The target was the DNA-binding protein WhiA from a Clostridiales bacterium.

Target sequence: MAAMGIMEARLEKELNNKVNRRCNCDDANTSKVVEAAQEQLGVIRRLRELGMLDSLPDKLRQAALAREENPSASLSELAAMMEPPITKPAMNNRMKKLTELAKEAIQ

Starting minibinder: MSEEEAEEIEREAFRLVIRAKGILLLLADEEEAGEEAIEEAERLNRESARLLRRLPEDRQSPRIKRLIEENREVAEEIRRARQ

Predicted starting complex, target first:
């Protein structure tokens, strides 16, 4: 009984540390990352609806397809998927270009 | 000219100008470089404009007229990229 209680207390402490880490993590940064990914997906799906994906230059099309196929991936993970791999800032710039093209096509 | 031919011309002209605009965005961020990229964007935009000129005025919907204006804007951007 006592040995089982110690193991449960250690497990509970580990779970609490994970919860505290999540709560103490920068919630604003986490929310911004999720919002950015959702915005990117919305832009890319709009580009697909407009028939624009097949027309994009290869670097932009590759980035768009990678995000569409990996909705929850970080920009760092998406950047690593490129051929050749690129940096996180470069992937972010490609996402901004996709947004720009989508806005211009609508107008 | 048939309705189907006009719709195909519009779709192809749209694809060409979108690709040209994508190249120009990559050039602006230096992810693409060199005169070859500028020349390709210019070629695509000129071909888009050439296709749209085949459409008689009664086939120039508001969407077609907007594409013609986009061709002019892209040509201006290409001129600026060469300066």
């Amino acid at each position: 009984m006592a040995a089982m209680g110690i193991m449960e207390a250690r497990l509970e402490k580990e779970l609490n540390n994970k919860v505290n880490r999540r709560c103490n993590c920068d919630d604003a940064n986490t929310s911004k990352v999720v919002e950015a990914a959702q915005e990117q997906l919305g832009v890319i799906r709009r580009l697909r609806e407009l028939g624009m994906l097949d027309s994009l230059p290869d670097k932009l099309r590759q980035a768009a397809l990678a995000r569409e196929e990996n909705p929850s991936a970080s920009l760092s993970e998406l950047a690593a998927m490129m051929e050749p791999p690129i940096t996180k800032p470069a992937m972010n710039n490609r996402m901004k270009k996709l947004t720009e093209l989508a806005k211009e096509a609508i107008q | 000219m048939s309705e189907e031919e006009a719709e195909e011309i519009e779709r192809e002209a749209f694809r060409l100008v979108i690709r040209a605009k994508g190249i120009l965005l990559l050039l602006a961020d230096e992810e693409e470089a060199g005169e070859e990229a500028i020349e390709e964007a210019e070629r695509l935009n000129r071909e888009s404009a050439r296709l749209l000129r085949r459409l008689p005025e009664d086939r120039q919907s508001p969407r077609i007229k907007r594409l013609i204006e986009e061709n002019r804007e892209v040509a201006e951007e290409i001129r600026r990229a060469r300066q």

All structures and binding effects described here were computed, not measured.

The first candidate carried R15→L in the binder's first helix, where arginine only grazed target S55. The thing to know about this substitution is that it was predicted to strengthen binding greatly. Leucine settled against target M52 and S55, so a compact nonpolar side chain probably suited this spot better than arginine had. This design became the parent, meaning the best so far and the basis for further substitutions.

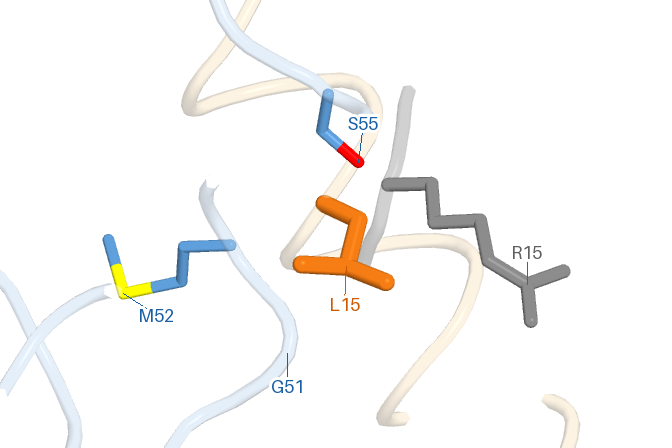
R15→L beside target G51, M52 and S55, with the old side chain gray, the new one orange and target residues blue. Each close-up shows one of several predicted models, with close polar atoms joined by dashes; the text goes by what most predictions agree on, which may be fewer bonds.

Next came G22→V, at a first-helix glycine that lightly touched target P57, L60 and L101. The modelled complex was much looser than the parent's. No reliable binding arrangement emerged, plausibly because glycine let the helix approach closely and branched valine needed room that was not there.

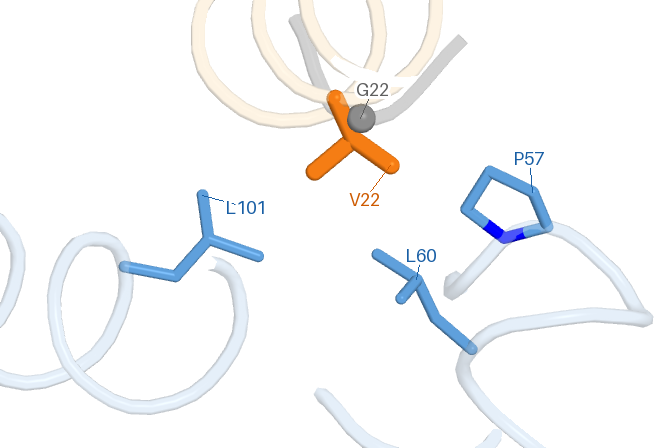
G22→V with target P57, L60 and L101.

Another candidate combined K21→R, L26→E and E32→L. Binder K21 and E32 had formed salt bridges with target E104 and K59, respectively, while L26 nestled among target P57, K59, L60 and K97. With these substitutions, predicted affinity fell steeply, and the binder could not be placed with confidence. Burying a carboxylate at 26 was a likely cost, though the three effects could not be separated.

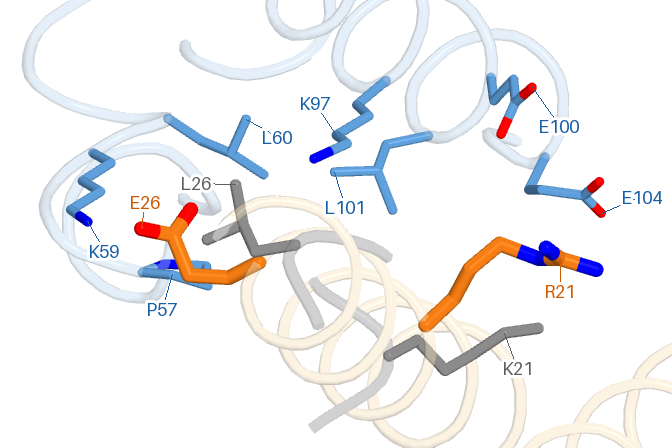
L26→E and K21→R with target P57, K59, L60, K97 and E104.

L15→K, D29→S and E30→G came together. Binder L15 had rested on target M52 and S55, D29 had paired with target K97, and E30 had no steady partner. This variant's computed affinity was far lower than the parent's. Lysine merely brushed target G51 and S55, serine hydrogen-bonded to K97, and binder R11 lost its bond to the target L50 backbone. Reduced packing, the missing salt bridge and a floppier loop could each have contributed.

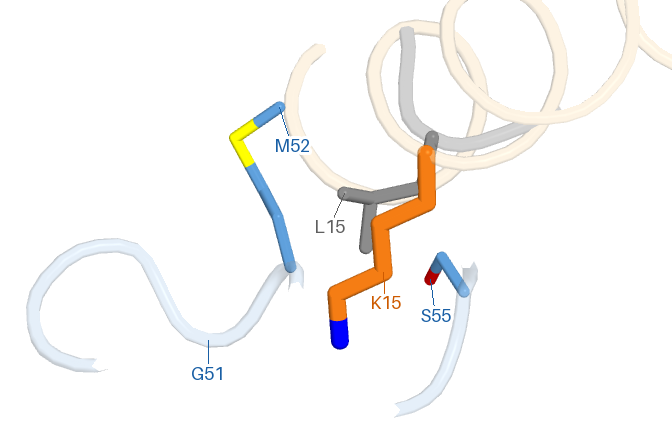
L15→K with target G51, M52 and S55.

The next candidate carried I18→D, G22→K and L26→E. Binder I18 had lain against target M52, L101 and E104, while G22 and L26 faced the patch around target P57 and L60. The set rendered the binder far less potent in the prediction, with no credible docking. Charges along this largely nonpolar face were probably too costly to strip of water.

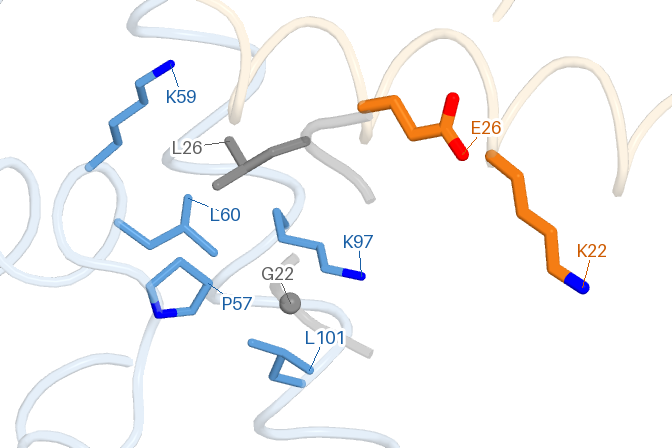
L26→E and G22→K with target P57, K59, L60, K97 and L101.

F14→H replaced a first-helix ring that touched target M52, E104 and A105. It left the predicted strength of the interaction about where it was. Histidine kept M52 and A105, binder I18 also reached A105, and binder R11 let go of target L50. Apparently neither the phenyl ring nor that R11 bond was essential. The parent stayed.

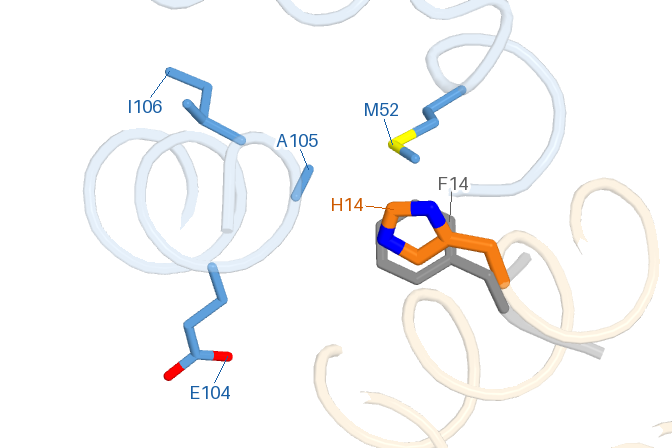
F14→H with target M52, E104, A105 and I106.

R63→K altered a residue in the binder's third helix with no lasting target contact. The modelled complex was about as tight as the parent's. Lysine found no partner either, as one might expect of a charge-preserving swap outside the interface, and it was not kept.

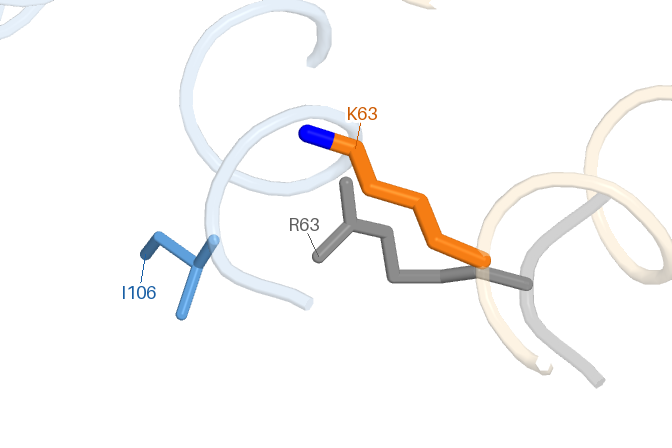
R63→K with target I106.

R11→Y removed the first-helix arginine that hydrogen-bonded to the target L50 backbone. With tyrosine there, expected affinity fell. The binder docked differently, with Y11 against target L60, K97, E100 and L101 and hydrogen-bonded to E100 and the K97 backbone. Binder L25 and L26 had covered that patch in the parent, so the ring may have favored a competing, poorer arrangement.

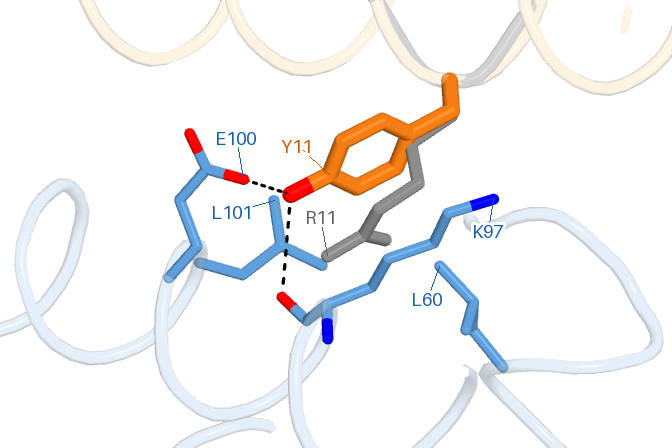
R11→Y with target L60, K97, E100 and L101, the old binder overlaid on the new pose.

R19→T, E31→D and E70→R followed. Binder R19 had bonded to the backbone of target S55 and L56 and leaned on P57. Loop residue E31 had engaged target K59, R94 and K97, and third-helix E70 sat near the like charge of target E104. Predicted affinity was lower than the parent's. Threonine kept only the S55 bond and the shorter aspartate lost contact, although binder E30 picked up K59 and R94. R70 bonded to the E104 backbone, while binder K21 lost its bridge to E104. The losses presumably outweighed the gains.

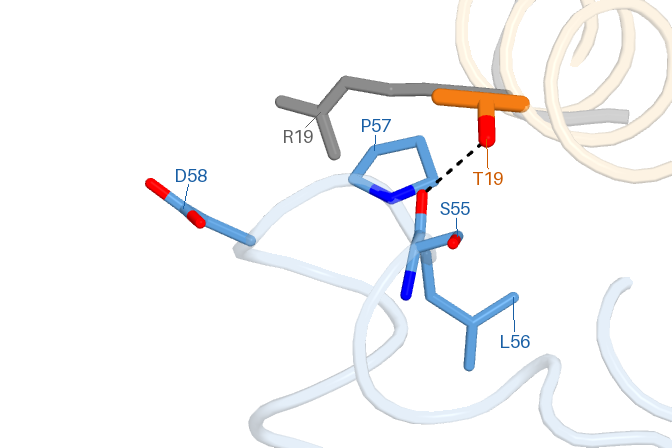
R19→T with target S55, L56, P57 and D58.

G22→A, L26→N and D29→E changed the glycine and leucine facing target P57 and L60, plus the aspartate paired with target K97. Together they made the binder much less potent at binding, as computed. No dependable complex formed. Crowding at 22 and a polar amide at 26 were plausible causes, though neither was tested alone.

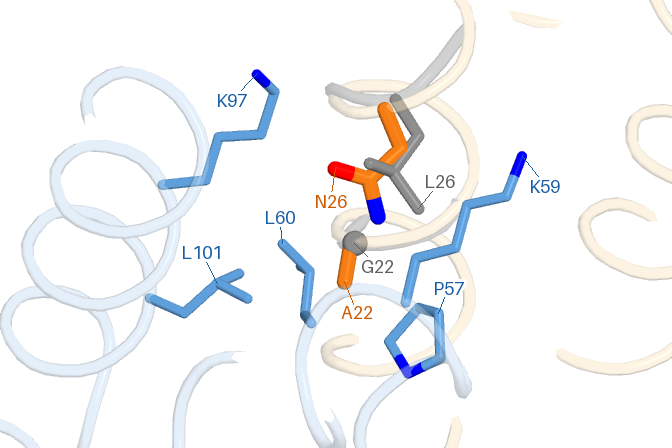
L26→N and G22→A overlaid on the parent's pose, with target P57, K59, L60, K97 and L101.

F14→L revisited the ring lying against target M52, E104 and A105. The predicted interaction was neither stronger nor weaker to speak of, and the parent stayed. Leucine touched only M52, while binder I18 picked up A105, again suggesting a tolerant position.

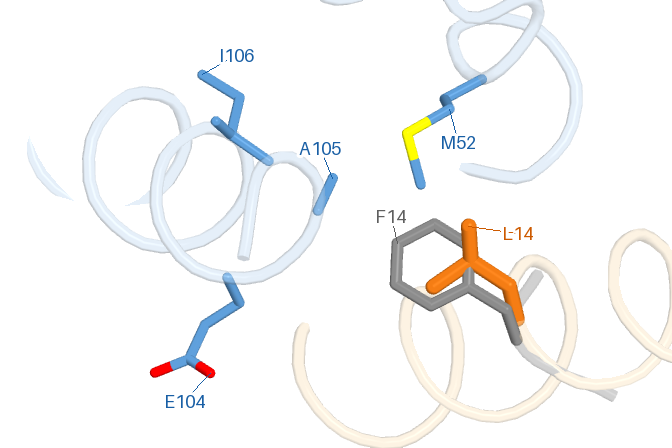
F14→L with target M52, E104, A105 and I106.

F14→H was then combined with E70→R and I78→V. Binder F14 had contacted target M52, E104 and A105, E70 lay near target E104, and third-helix I78 had no steady contact. The modelled complex was tighter than the parent's, and all three substitutions were carried forward. H14 kept M52 and A105 and bonded to the A105 backbone. R70 formed a salt bridge and a backbone hydrogen bond with E104 and also bonded to target Q107, although binder L15 lost target S55 and E31 lost target K97. Turning repulsion into attraction was the likeliest benefit, since F14→H alone had been neutral, but E70→R was never isolated and had also appeared in a losing combination.

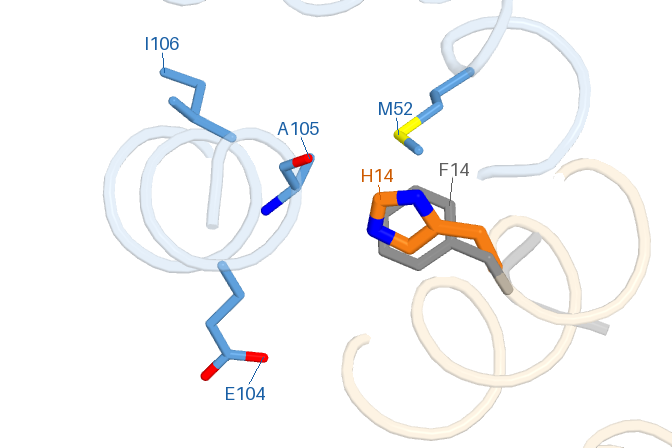
F14→H with target M52, E104, A105 and I106.

On this new parent came E32→D, A33→E and V74→I. Only binder E32 had a steady partner, target K59, while A33 in the loop and V74 in the third helix had none. Predicted affinity held steady, and the set was not kept. None of the new residues held on to the target, suggesting that the E32 salt bridge was dispensable.

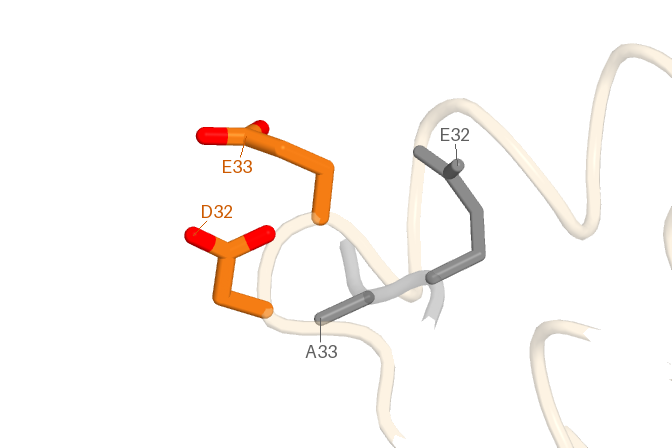
E32→D and A33→E, the old binder overlaid on the new pose, with no target residue near enough to draw.

R11→V, K21→F and R70→F came next. Binder R11 now had no stable contact, K21 rested on target L101, and R70 held target E104 and Q107. The variant's computed affinity was lower. Both rings lay against E104, and F21 kept L101, but the polar bonds from position 70 were gone. Aromatic packing was probably a poor substitute for charge pairing beside a glutamate.

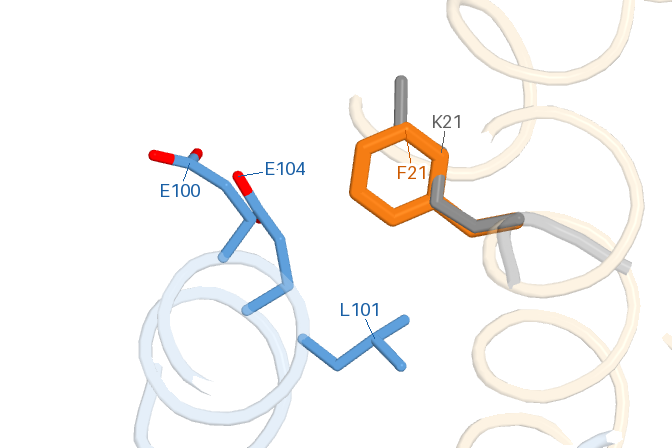
K21→F with target E100, L101 and E104.

K21→E, E31→K and R66→V changed the binder's contacts with target L101, with K59 and R94, and with Q107, respectively. They rendered the binder far less potent in the model. E21 sat near the negative target E104, K31 and V66 made no steady contact, and binder I18, L25 and L26 each lost some packing. Both charge reversals probably hurt, even though binder E30 took over K59 and R94.

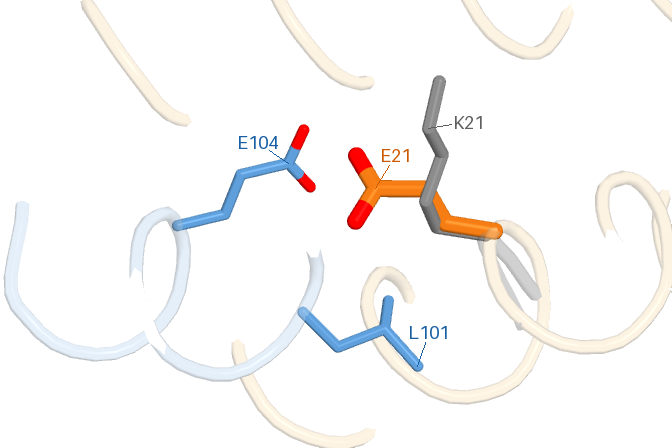
K21→E with target L101 and E104.

G22→W put tryptophan where glycine had skimmed target P57, L60 and L101. This was predicted to weaken the interaction greatly. The ring reached target L47, M52, S55, L56 and L101, but the binder shifted: its H14 left M52 and A105, its R19 lost the S55 bond, and its D29 approached the like charge of target E100. Making room for the ring apparently spoiled the surrounding fit.

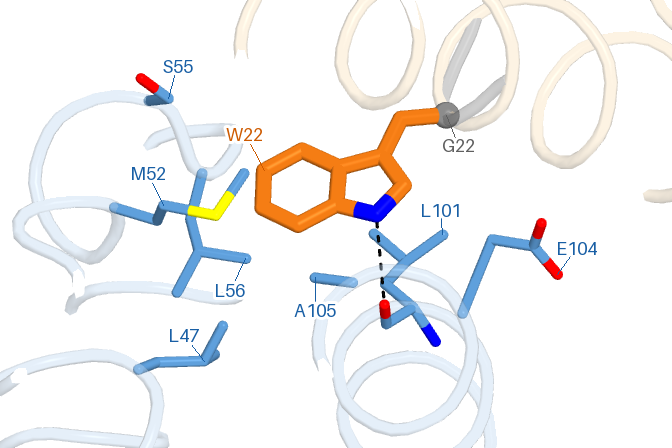
G22→W with target L47, M52, S55, L56 and L101, the old binder overlaid on the new pose.

L15→K was then tried alone, at a leucine that now touched only target M52. The modelled complex was about as tight as the parent's, which was retained. Lysine only grazed target G51, M52 and S55, so leucine's packing seemed unnecessary here, and the contacts did not fully explain the earlier gain from R15→L. This also cast suspicion on D29→S and E30→G in the earlier triple, although the parent had changed since.

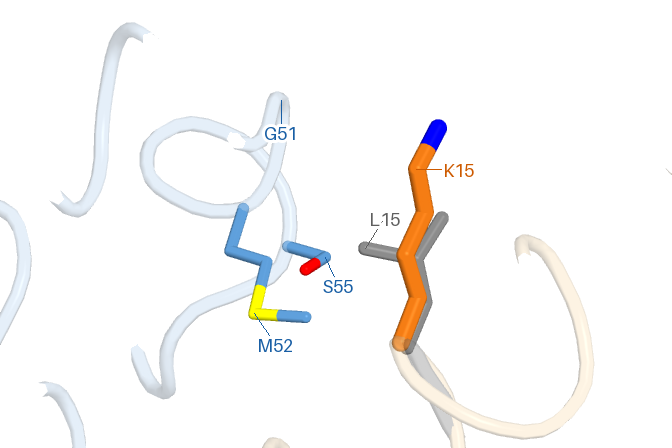
L15→K with target G51, M52 and S55.

R11→N, I23→P and L25→Q were combined. Binder R11 was unengaged, I23 touched target P57, and L25 lay across target K97, E100 and L101. Expected affinity dropped sharply. Proline kept P57 and glutamine kept K97 and L101, but binder R19 lost its bonds to the target backbone and H14 left target M52. Proline may have distorted the helix, and glutamine may have suited the nonpolar patch poorly.

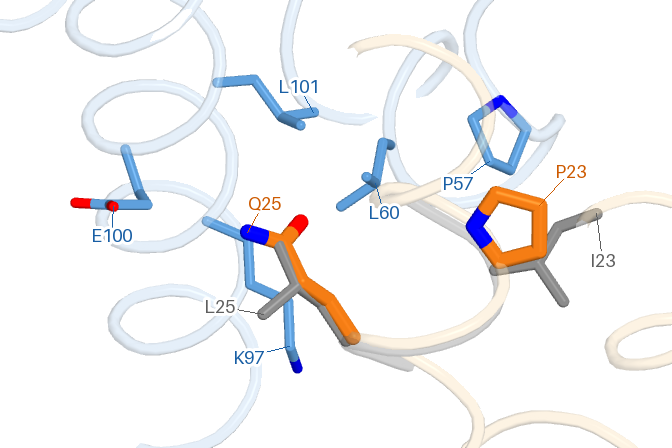
L25→Q and I23→P with target P57, L60, K97, E100 and L101.

R11→H, L25→K and L26→E replaced the same unengaged arginine and the leucines covering target P57, K59, L60, K97, E100 and L101. The set made the binder far less potent in the prediction, leaving no trustworthy placement. Charging both leucine positions likely disrupted the hydrophobic center of the interface.

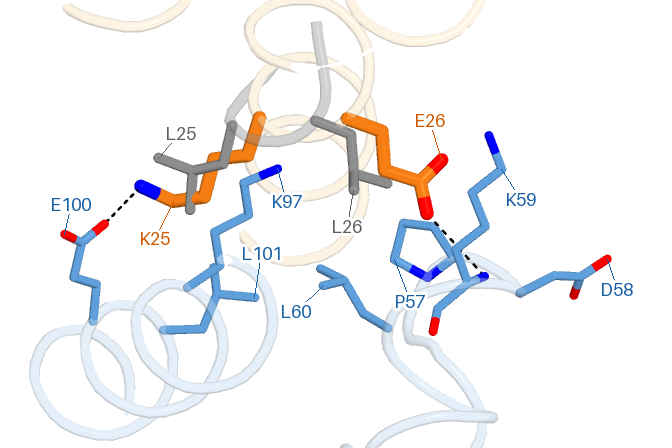
L26→E and L25→K with target P57, K59, L60, K97, E100 and L101.

The best design overall carried F14→H, R15→L, E70→R and I78→V, and was predicted to bind far better than the start.

Final sequence: MSEEEAEEIEREAHLLVIRAKGILLLLADEEEAGEEAIEEAERLNRESARLLRRLPEDRQSPRIKRLIERNREVAEEVRRARQ

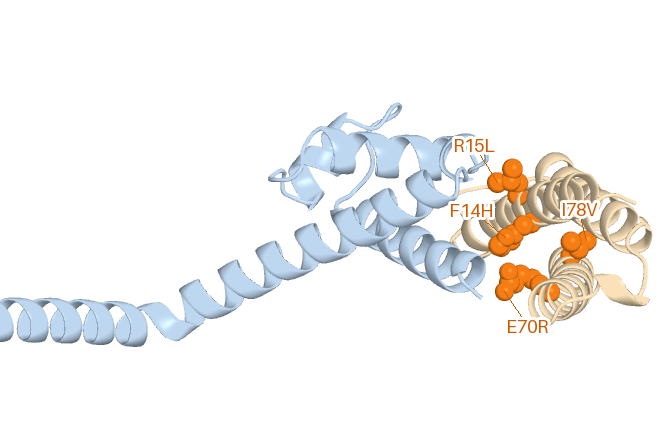
The final complex, with the target pale blue, the binder pale orange and the substituted side chains as orange spheres.

For this target, the predictions favored a binder helix with nonpolar I18, L25 and L26 against target M52, P57, L60 and L101, and glycine at 22 to allow a close approach. Binder position 14 accepted phenylalanine, histidine or leucine. At 15, leucine did much better than arginine, though lysine matched it in the later parent.

Around that center, the favored designs used binder R19 to bond to the target backbone at S55 and L56, acidic D29 and E31 to meet target K97 and R94, and R70 to meet target E104 and Q107. Support for those polar residues, and for I18, L25 and L26, came from combined substitutions, so their individual importance was less certain. The predictions argued against bulk at binder position 22 and tyrosine at 11 and, more tentatively, against polar residues at 18, 25 or 26, proline within the binding helix, and charge reversals at 21 or 31.